Target, a phytanoyl-CoA dioxygenase family protein from Mycobacterium paragordonae: MHVRSVFTAEEMRAANREIDRLAARARPGDDESWWVTTDDGAQALCRLVYATLRSPVLAALESDPRVRRLGTLLDPALRAAPDRMEGSAVLLKVPGKTTGLSNIPWHQDCGMGGHAIMCPAVTVGIQLTGSDPSSGNLQVVPGSHGQAVHYRWEQRLDGVPVVSIDTAPGDVTVHVQDLMHASPEPTDAGGRRTMYVTHYPPRLFDYVGPGQAFNDLVRNRVIAAPAASAE

Starting design, an 82-residue minibinder: SRERFREWLVEMARRLPHRREFFESLIERFDRLVAESGGDDDDDNEEFNARFAEEVVDAMFDVFGEPSSAFFLEIIAALHEN

The predicted pose of the binder on its target:
């Protein structure tokens, strides 16, 4: 679902100033950012996590009634994920070919298989900069949320209808976690920004205990990955 | 119980053949952690669950090449509900 002009250009400029401030302080290996290696060997910031703890402006976007109304369309009991679970994430598109943490191949966010195990989660994507095909915009397969898809996403879905979603700053996208989607490599200089606020049944929040924060576990896995050994 | 959760993992591997490799990896990791804990011990459940959560993320990287927050949360909820 694509909803136009949910936020004003001024609201998006205020959010982007906060992201600029957070990005200026971000460093590889910190607790609050994810980084990828680009083709030329440079490290590039691709994600800010826990950003609502460091910005009242971004916290206000996460809790905004416009976001909550869209995140609760399927179930009024859904709530934005707390930081101890997943929180809100700011994705920054990196130019060129990168690891899967920036250029996102065709996938389903949940992928537990259609209605076999219901994935009740709804993702609200605040389009901070907008997007088009040159910036690696969102592509979706309409109706694919009811289909079991093999997780090897490196191949395109031949003969399947694909919708490319062009957005302006302040637009919002809404998708269920079983929808097939992609955000491919940009052909421009990068810099597309999206803030994702995923809404879950609150019962899932009660199960996330000490040492089970998704963002910390992912960060620790990336930090712990061995450097390529000298042979 | 740990036994009921293991049955849930086996059922997921059977029911979701497009994810079978992943759930088979989780079963192996789960069985290793159960063996390392020396059986059922209520004092160890919090530590066990934290260690298994690490194994879930590791398995996602090993099998899928990337993590999935929604998939992680459903598995953790199943662990706690069983």
């Amino acid at each position: 679902m694509h909803v136009r002009s949910v936020f004003t250009a001024e609201e998006m400029r205020a959010a982007n100033r906060e992201i600029d401030r957070l990005a200026a302080r971000a460093r590889p290996g910190d607790d609050e950012s994810w980084w990828v290696t680009t083709d030329d060997g440079a490290q590039a910031l691709c994600r800010l996590v826990y950003a609502t703890l460091r910005s009242p402006v971004l916290a206000a976007l996460e809790s905004d009634p416009r976001v909550r109304r869209l995140g609760t369309l399927l179930d009024p009991a859904l709530r934005a994920a707390p930081d101890r679970m997943e929180g809100s994430a700011v994705l920054l598109k990196v130019p060129g070919k990168t690891t899967g943490l920036s250029n996102i191949p065709w996938h389903q966010d949940c992928g537990m298989g259609g209605h076999a195990i219901m994935c009740p989660a709804v993702t609200v994507g605040i389009q901070l900069t907008g997007s088009d095909p040159s910036s690696g915009n969102l592509q979706v397969v309409p109706g694919s949320h009811g289909q079991a898809v093999h997780y090897r996403w490196e191949q395109r879905l031949d003969g399947v209808p694909v919708v490319s979603i062009d957005t302006a700053p302040g637009d919002v996208t809404v998708h269920v976690q079983d929808l097939m989607h992609a955000s491919p490599e940009p052909t421009d200089a990068g810099g597309r920004r999206t803030m994702y606020v995923t809404h879950y049944p609150p019962r899932l929040f009660d199960y996330v205990g000490p040492g089970q924060a998704f963002n910390d576990l992912v960060r620790n896995r990336v930090i712990a990955a061995p450097a390529a050994s000298a042979e | 119980s740990r036994e009921r959760f293991r049955e849930w993992l086996v059922e997921m591997a059977r029911r979701l053949p497009h994810r079978r490799e992943f759930f088979e990896s989780l079963i192996e990791r789960f069985d290793r952690l159960v063996a390392e804990s020396g059986g059922d011990d209520d004092d160890d459940n919090e530590e066990f669950n934290a260690r298994f959560a690490e194994e879930v993320v590791d398995a996602m990287f090993d099998v899928f090449g990337e993590p999935s927050s929604a998939f992680f949360l459903e598995i953790i909820a199943a662990l706690h509900e069983n």

The site took in the target's loop around Asp109 to Met112 and a stretch from Tyr200 to Val222. The binder met it mainly with helices 3 and 4 and the loop between them, mixing hydrophobic contacts with salt bridges to the target's Arg203 and Arg221. All structures and outcomes here were computed from models of the interface, and none was measured.

Against the target, the R19Q/A50R/F61L/F71Y form was predicted to perform worse than the starting design, which remained the incumbent. The binder's Phe61 had lain against the target's Val218, Arg221 and Val222, whereas the smaller leucine kept only Arg221. Binder Gln19 traded packing for a hydrogen bond to the target's Gly111 backbone, while Arg50 and Tyr71 broadened their contacts. Thinner hydrophobic cover at 61 was a plausible cost, though it was not isolated.

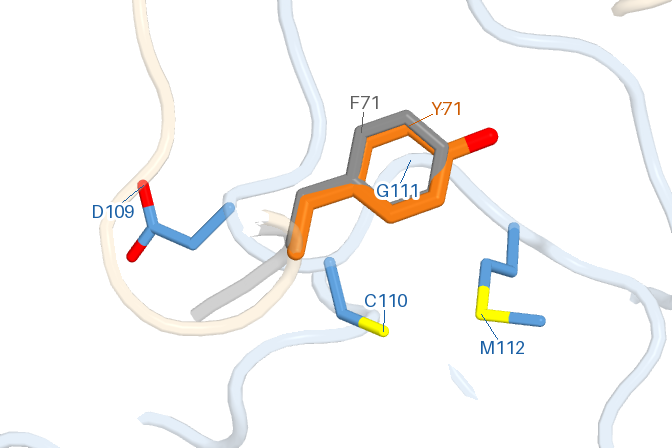
F71Y beside the target's Asp109 to Met112, with the old side chain gray, the new one orange and target residues blue. Each close-up shows one of several predicted models, with close polar atoms joined by dashes; the text follows the consensus of the predictions, so the two can differ.

P67I weakened predicted binding. Isoleucine kept the proline's contacts with the target's Leu101, Phe214 and Val218 and added Trp34, so lost contact was not the explanation. Proline restricts the backbone, and it may have held this binder loop in a suitable shape.

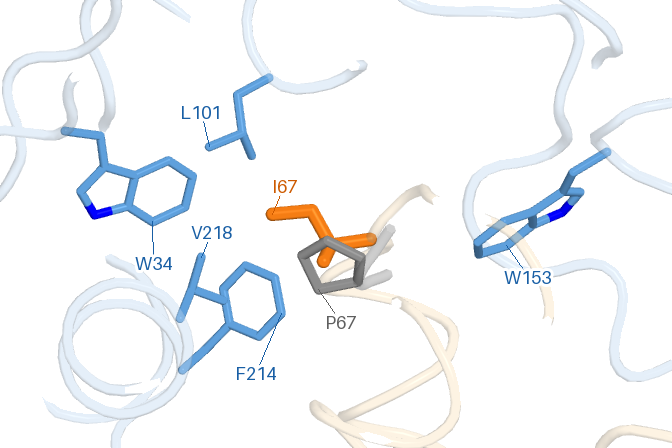
P67I among the target's Trp34, Leu101, Trp153, Phe214 and Val218.

In the R19G/N49R/F61L/P67G variant, the modelled association was weaker than in the incumbent. The binder's Gly19 and Arg49 had no lasting target contact, and Leu61 reached the target's Leu101 but again gave up Val218 and Val222. Gly67 only grazed the target's Phe214. Lost nonpolar surface and a looser loop could both have contributed.

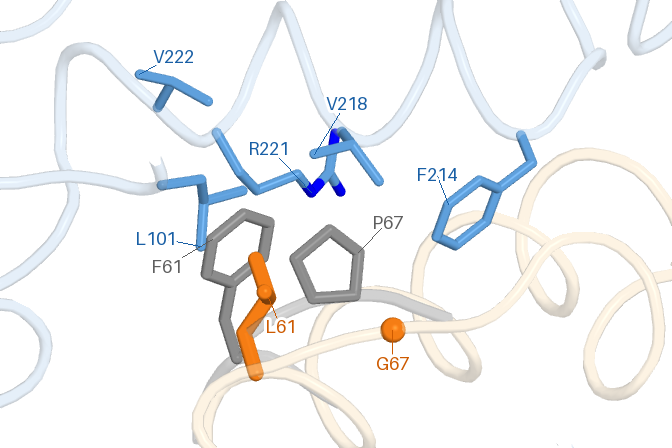
F61L and P67G with the target's Leu101, Phe214, Val218, Arg221 and Val222.

The S69P variant was expected to bind more tightly and became the incumbent. Proline gave up the serine's hydrogen bonds to the target's Glu86 and Tyr200 but still rested on Glu86 and Phe214. Elsewhere, the binder's Glu74 gained contact with the target's Leu204. A small nonpolar residue may have suited this spot at the start of helix 4 better than a hydroxyl, which is costly to strip of water.

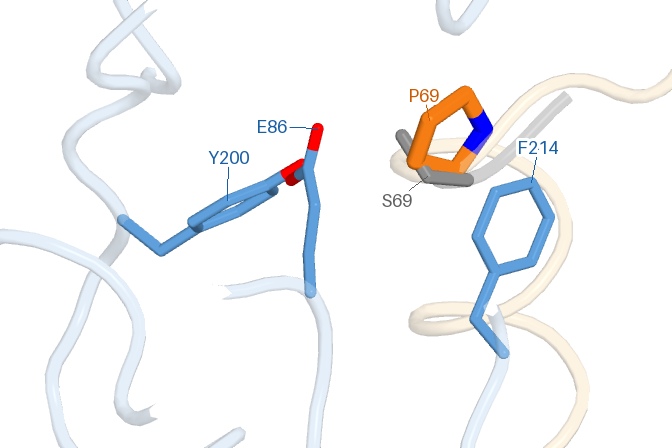
S69P next to the target's Glu86, Tyr200 and Phe214.

With A35E, predicted binding was essentially unaffected, and the change was not kept. Neither alanine nor glutamate at this helix 2 position engaged the target.

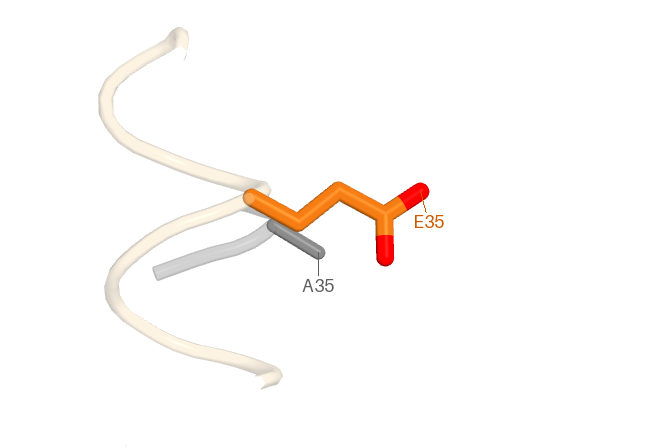
A35E, with no target residue near enough to draw.

The F23M/E66Y/P67I/F71L form performed worse than the incumbent in the prediction. The binder's Met23 and Leu71 preserved contact with the target's Met112, and Tyr66 settled against its Pro105 and His107, where glutamate had only brushed Pro105. However, binder Glu74 lost a salt bridge to the target's Arg203. P67I, already unfavorable alone, was the likeliest liability.

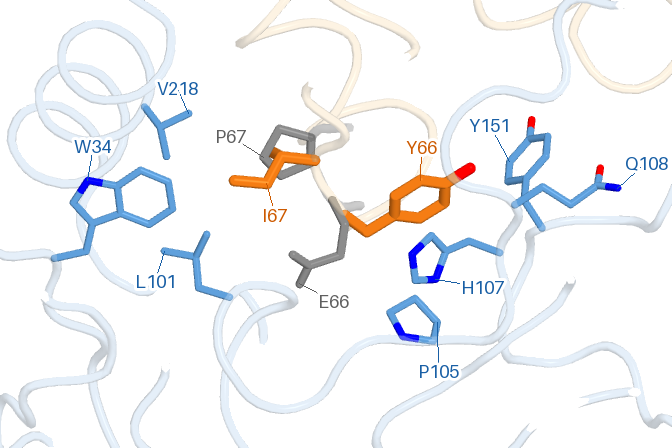
P67I and E66Y near the target's Trp34, Leu101, Pro105, His107 and Val218.

F71M sharply weakened computed binding. The phenylalanine had rested on the target's Met112, but the methionine variant could not be placed on the target with confidence, leaving no contacts to compare. A flexible, unbranched side chain may have supported this part of the interface poorly.

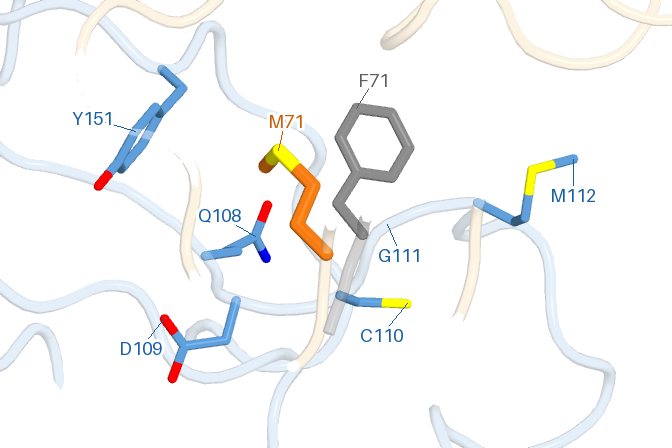
F71M by the target's Gln108 to Met112 and Tyr151.

In the R19F/S68R/A70V variant, the predicted association was about as strong as in the incumbent, which stayed. The binder's Phe19 lay on the target's Gly111 and His150, and Val70 added Tyr200 to the alanine's contacts with Cys110 and Gln177. Arg68 lost the serine's hydrogen bond to the target's Asp109 backbone, so gains and losses may have cancelled.

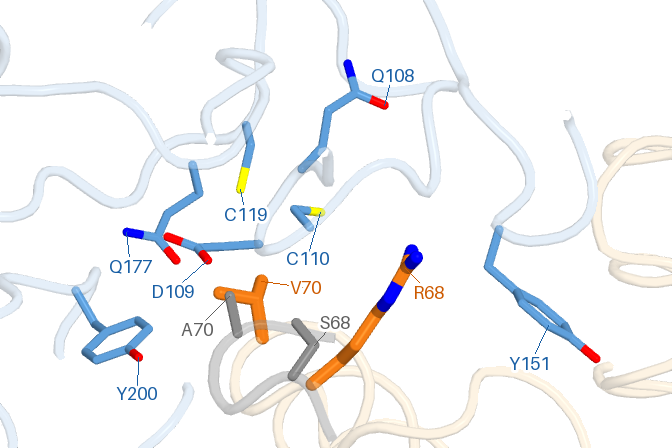
A70V and S68R with the target's Asp109, Cys110, Tyr151, Gln177 and Tyr200.

The E46R/N49F/E66Q variant was expected to bind less tightly. The binder's Arg46 lost the glutamate's contact with the target's Pro210, and Phe49, like the asparagine, only skimmed Gln212. Binder Gln66 reached the target's Pro105 and His107, but the salt bridge from binder Glu81 to target Arg203 disappeared. The losses apparently outweighed that gain.

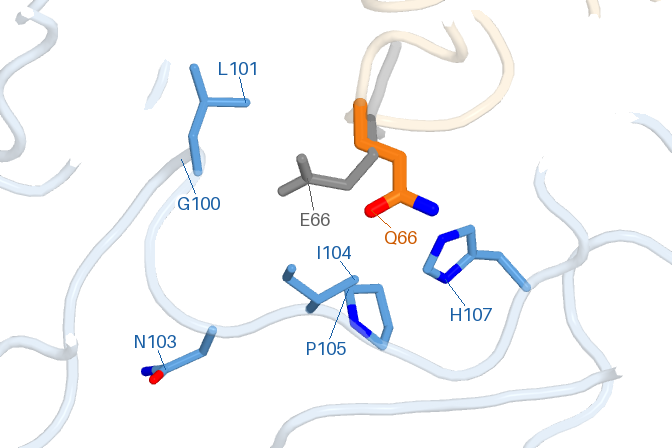
E66Q near the target's Gly100, Leu101, Pro105 and His107.

With E46F/N49Y/A53M, predicted binding suffered badly. The binder's Phe46 lost the target's Pro210, Tyr49 remained marginal, and Met53 barely reached the Gln212 that alanine had sat against. Farther along helix 3, contacts with the target's Gly211, Leu217 and Val222 vanished, suggesting that the added bulk kept the helix from lying close.

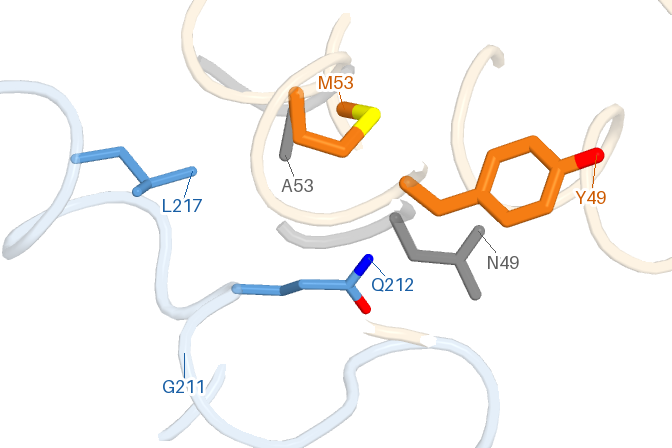
A53M and N49Y opposite the target's Gly211, Gln212 and Leu217.

The F23Y/E66L/F71L/I76M form was predicted to outperform the incumbent and replaced it. The binder's Leu66 put a nonpolar side chain against the target's Pro105 and His107. Leu71 held on to the target's Met112 while Tyr23 eased away from it, and Met76 touched Gln212 where isoleucine had touched Tyr207. Hydrophobic packing at 66 was a plausible benefit, but tyrosine and glutamine had reached the same residues in weaker variants, and no change could be credited alone.

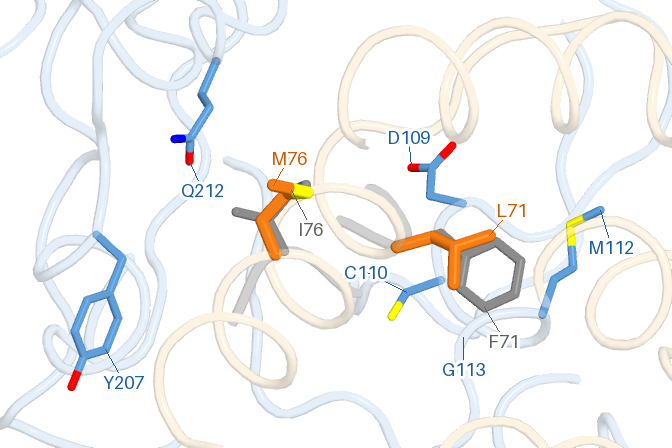
F71L and I76M with the target's Cys110, Met112, Tyr207 and Gln212.

R15M left computed binding much as it was and was dropped. Neither side chain at this helix 1 position held a target contact, although the neighboring Leu16 regained the target's Met112.

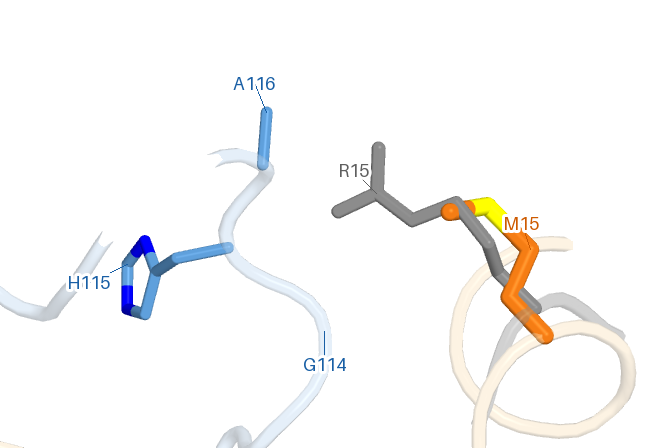
R15M near the target's Gly114, His115 and Ala116.

In the E55A variant, the modelled association matched the incumbent's, so the glutamate stayed. Although on helix 3, the position made no stable contact with the target in either form.

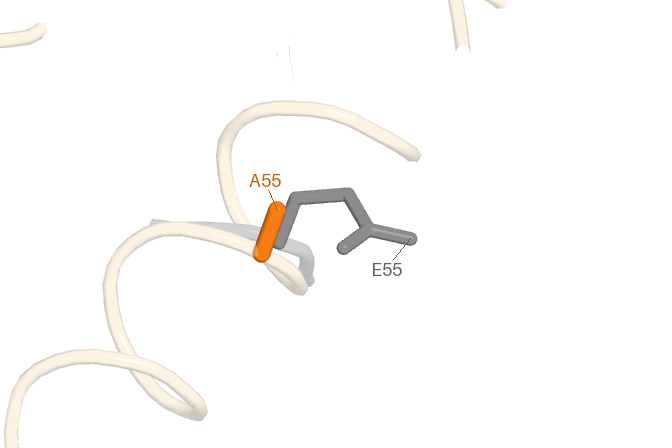
E55A, with no target residue within drawing range.

The M12Q/H18G/A70S variant was expected to bind about as well as the incumbent and was not adopted. The binder's Ser70 formed a hydrogen bond to the target's Gln177 and touched Tyr200, but no longer lay against Cys110. Binder Gly18 lost the histidine's contact with the target's Val149, and Gln12 stayed peripheral. The polar gain may have been offset by the lost packing.

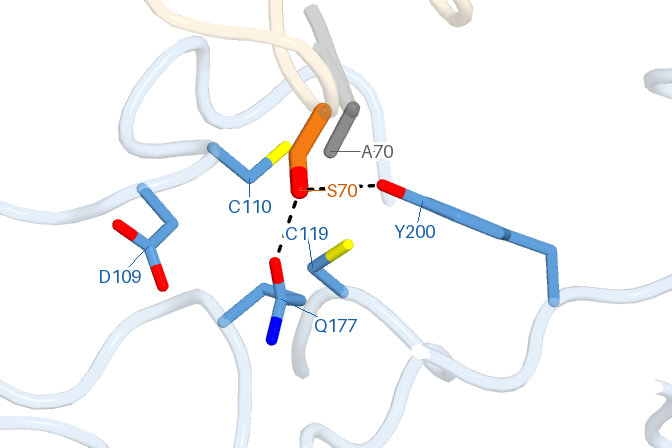
A70S among the target's Asp109, Cys110, Cys119, Gln177 and Tyr200.

With E54K/P69A/A70S, predicted binding improved, and the variant became the incumbent. This time the binder's Ser70 hydrogen-bonded to the target's Asp109 and Cys110 backbone as well as to Gln177. Ala69 kept the proline's contacts with the target's Glu86 and Phe214, while Lys54 largely withdrew from Leu217. Replacing the proline may have let the adjacent serine settle into its polar pocket, though the changes were not separated.

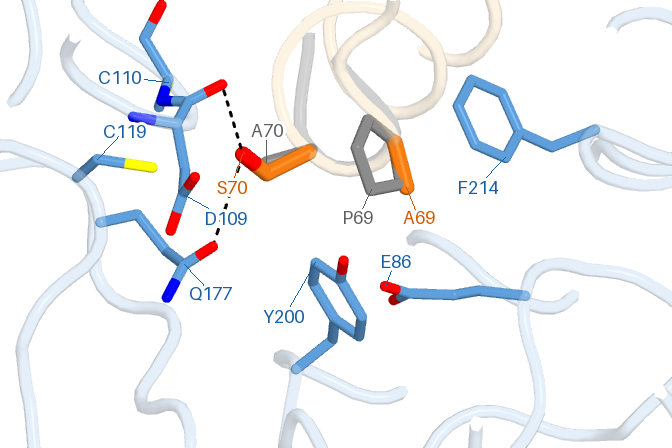
A70S and P69A with the target's Glu86, Asp109, Cys110, Gln177, Tyr200 and Phe214.

That variant was the best overall. It carried F23Y/E54K/E66L/S69A/A70S/F71L/I76M relative to the start and was predicted to bind far better, with a confidently modelled interface.

Final design: SRERFREWLVEMARRLPHRREFYESLIERFDRLVAESGGDDDDDNEEFNARFAKEVVDAMFDVFGLPSASLFLEIMAALHEN

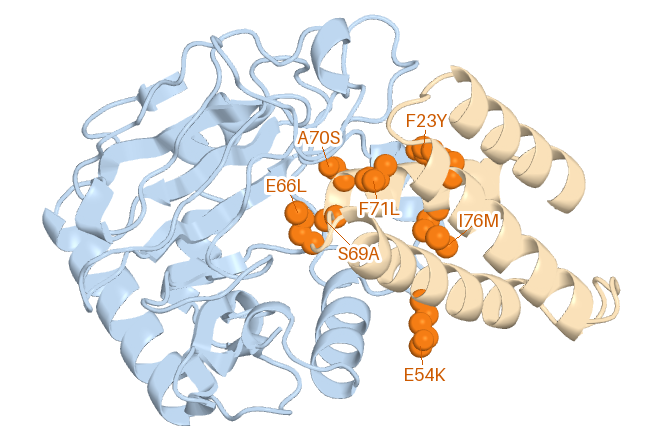
The whole final complex, with the target pale blue, the binder pale orange and side chains that differ from the start as orange spheres.

The predictions favored a hydrophobic center, with the binder's Val57, Phe61, Pro67 and Phe72 covering the target's Leu101, Phe214, Leu217, Val218 and Val222. Beside it, they favored binder Leu66 against the target's Pro105 and His107, and leucine or phenylalanine at 71 against Met112. The start of helix 4 did best with small residues: proline or alanine at 69, and serines at 68 and 70 to hydrogen-bond with the backbone of the target's Asp109 loop. Acidic side chains were retained at the edges, with binder Asp58 and Asp62 facing the target's Arg221, and Glu74 and Glu81 facing its Arg203.

On the same predictions, the clearest things to avoid were methionine at binder position 71 and isoleucine in place of Pro67. Shrinking Phe61 and adding bulk at 46, 49 and 53 also looked unfavorable, though only tested in combinations. Changes away from the contact surface, at 15, 35 and 55, offered no computed benefit.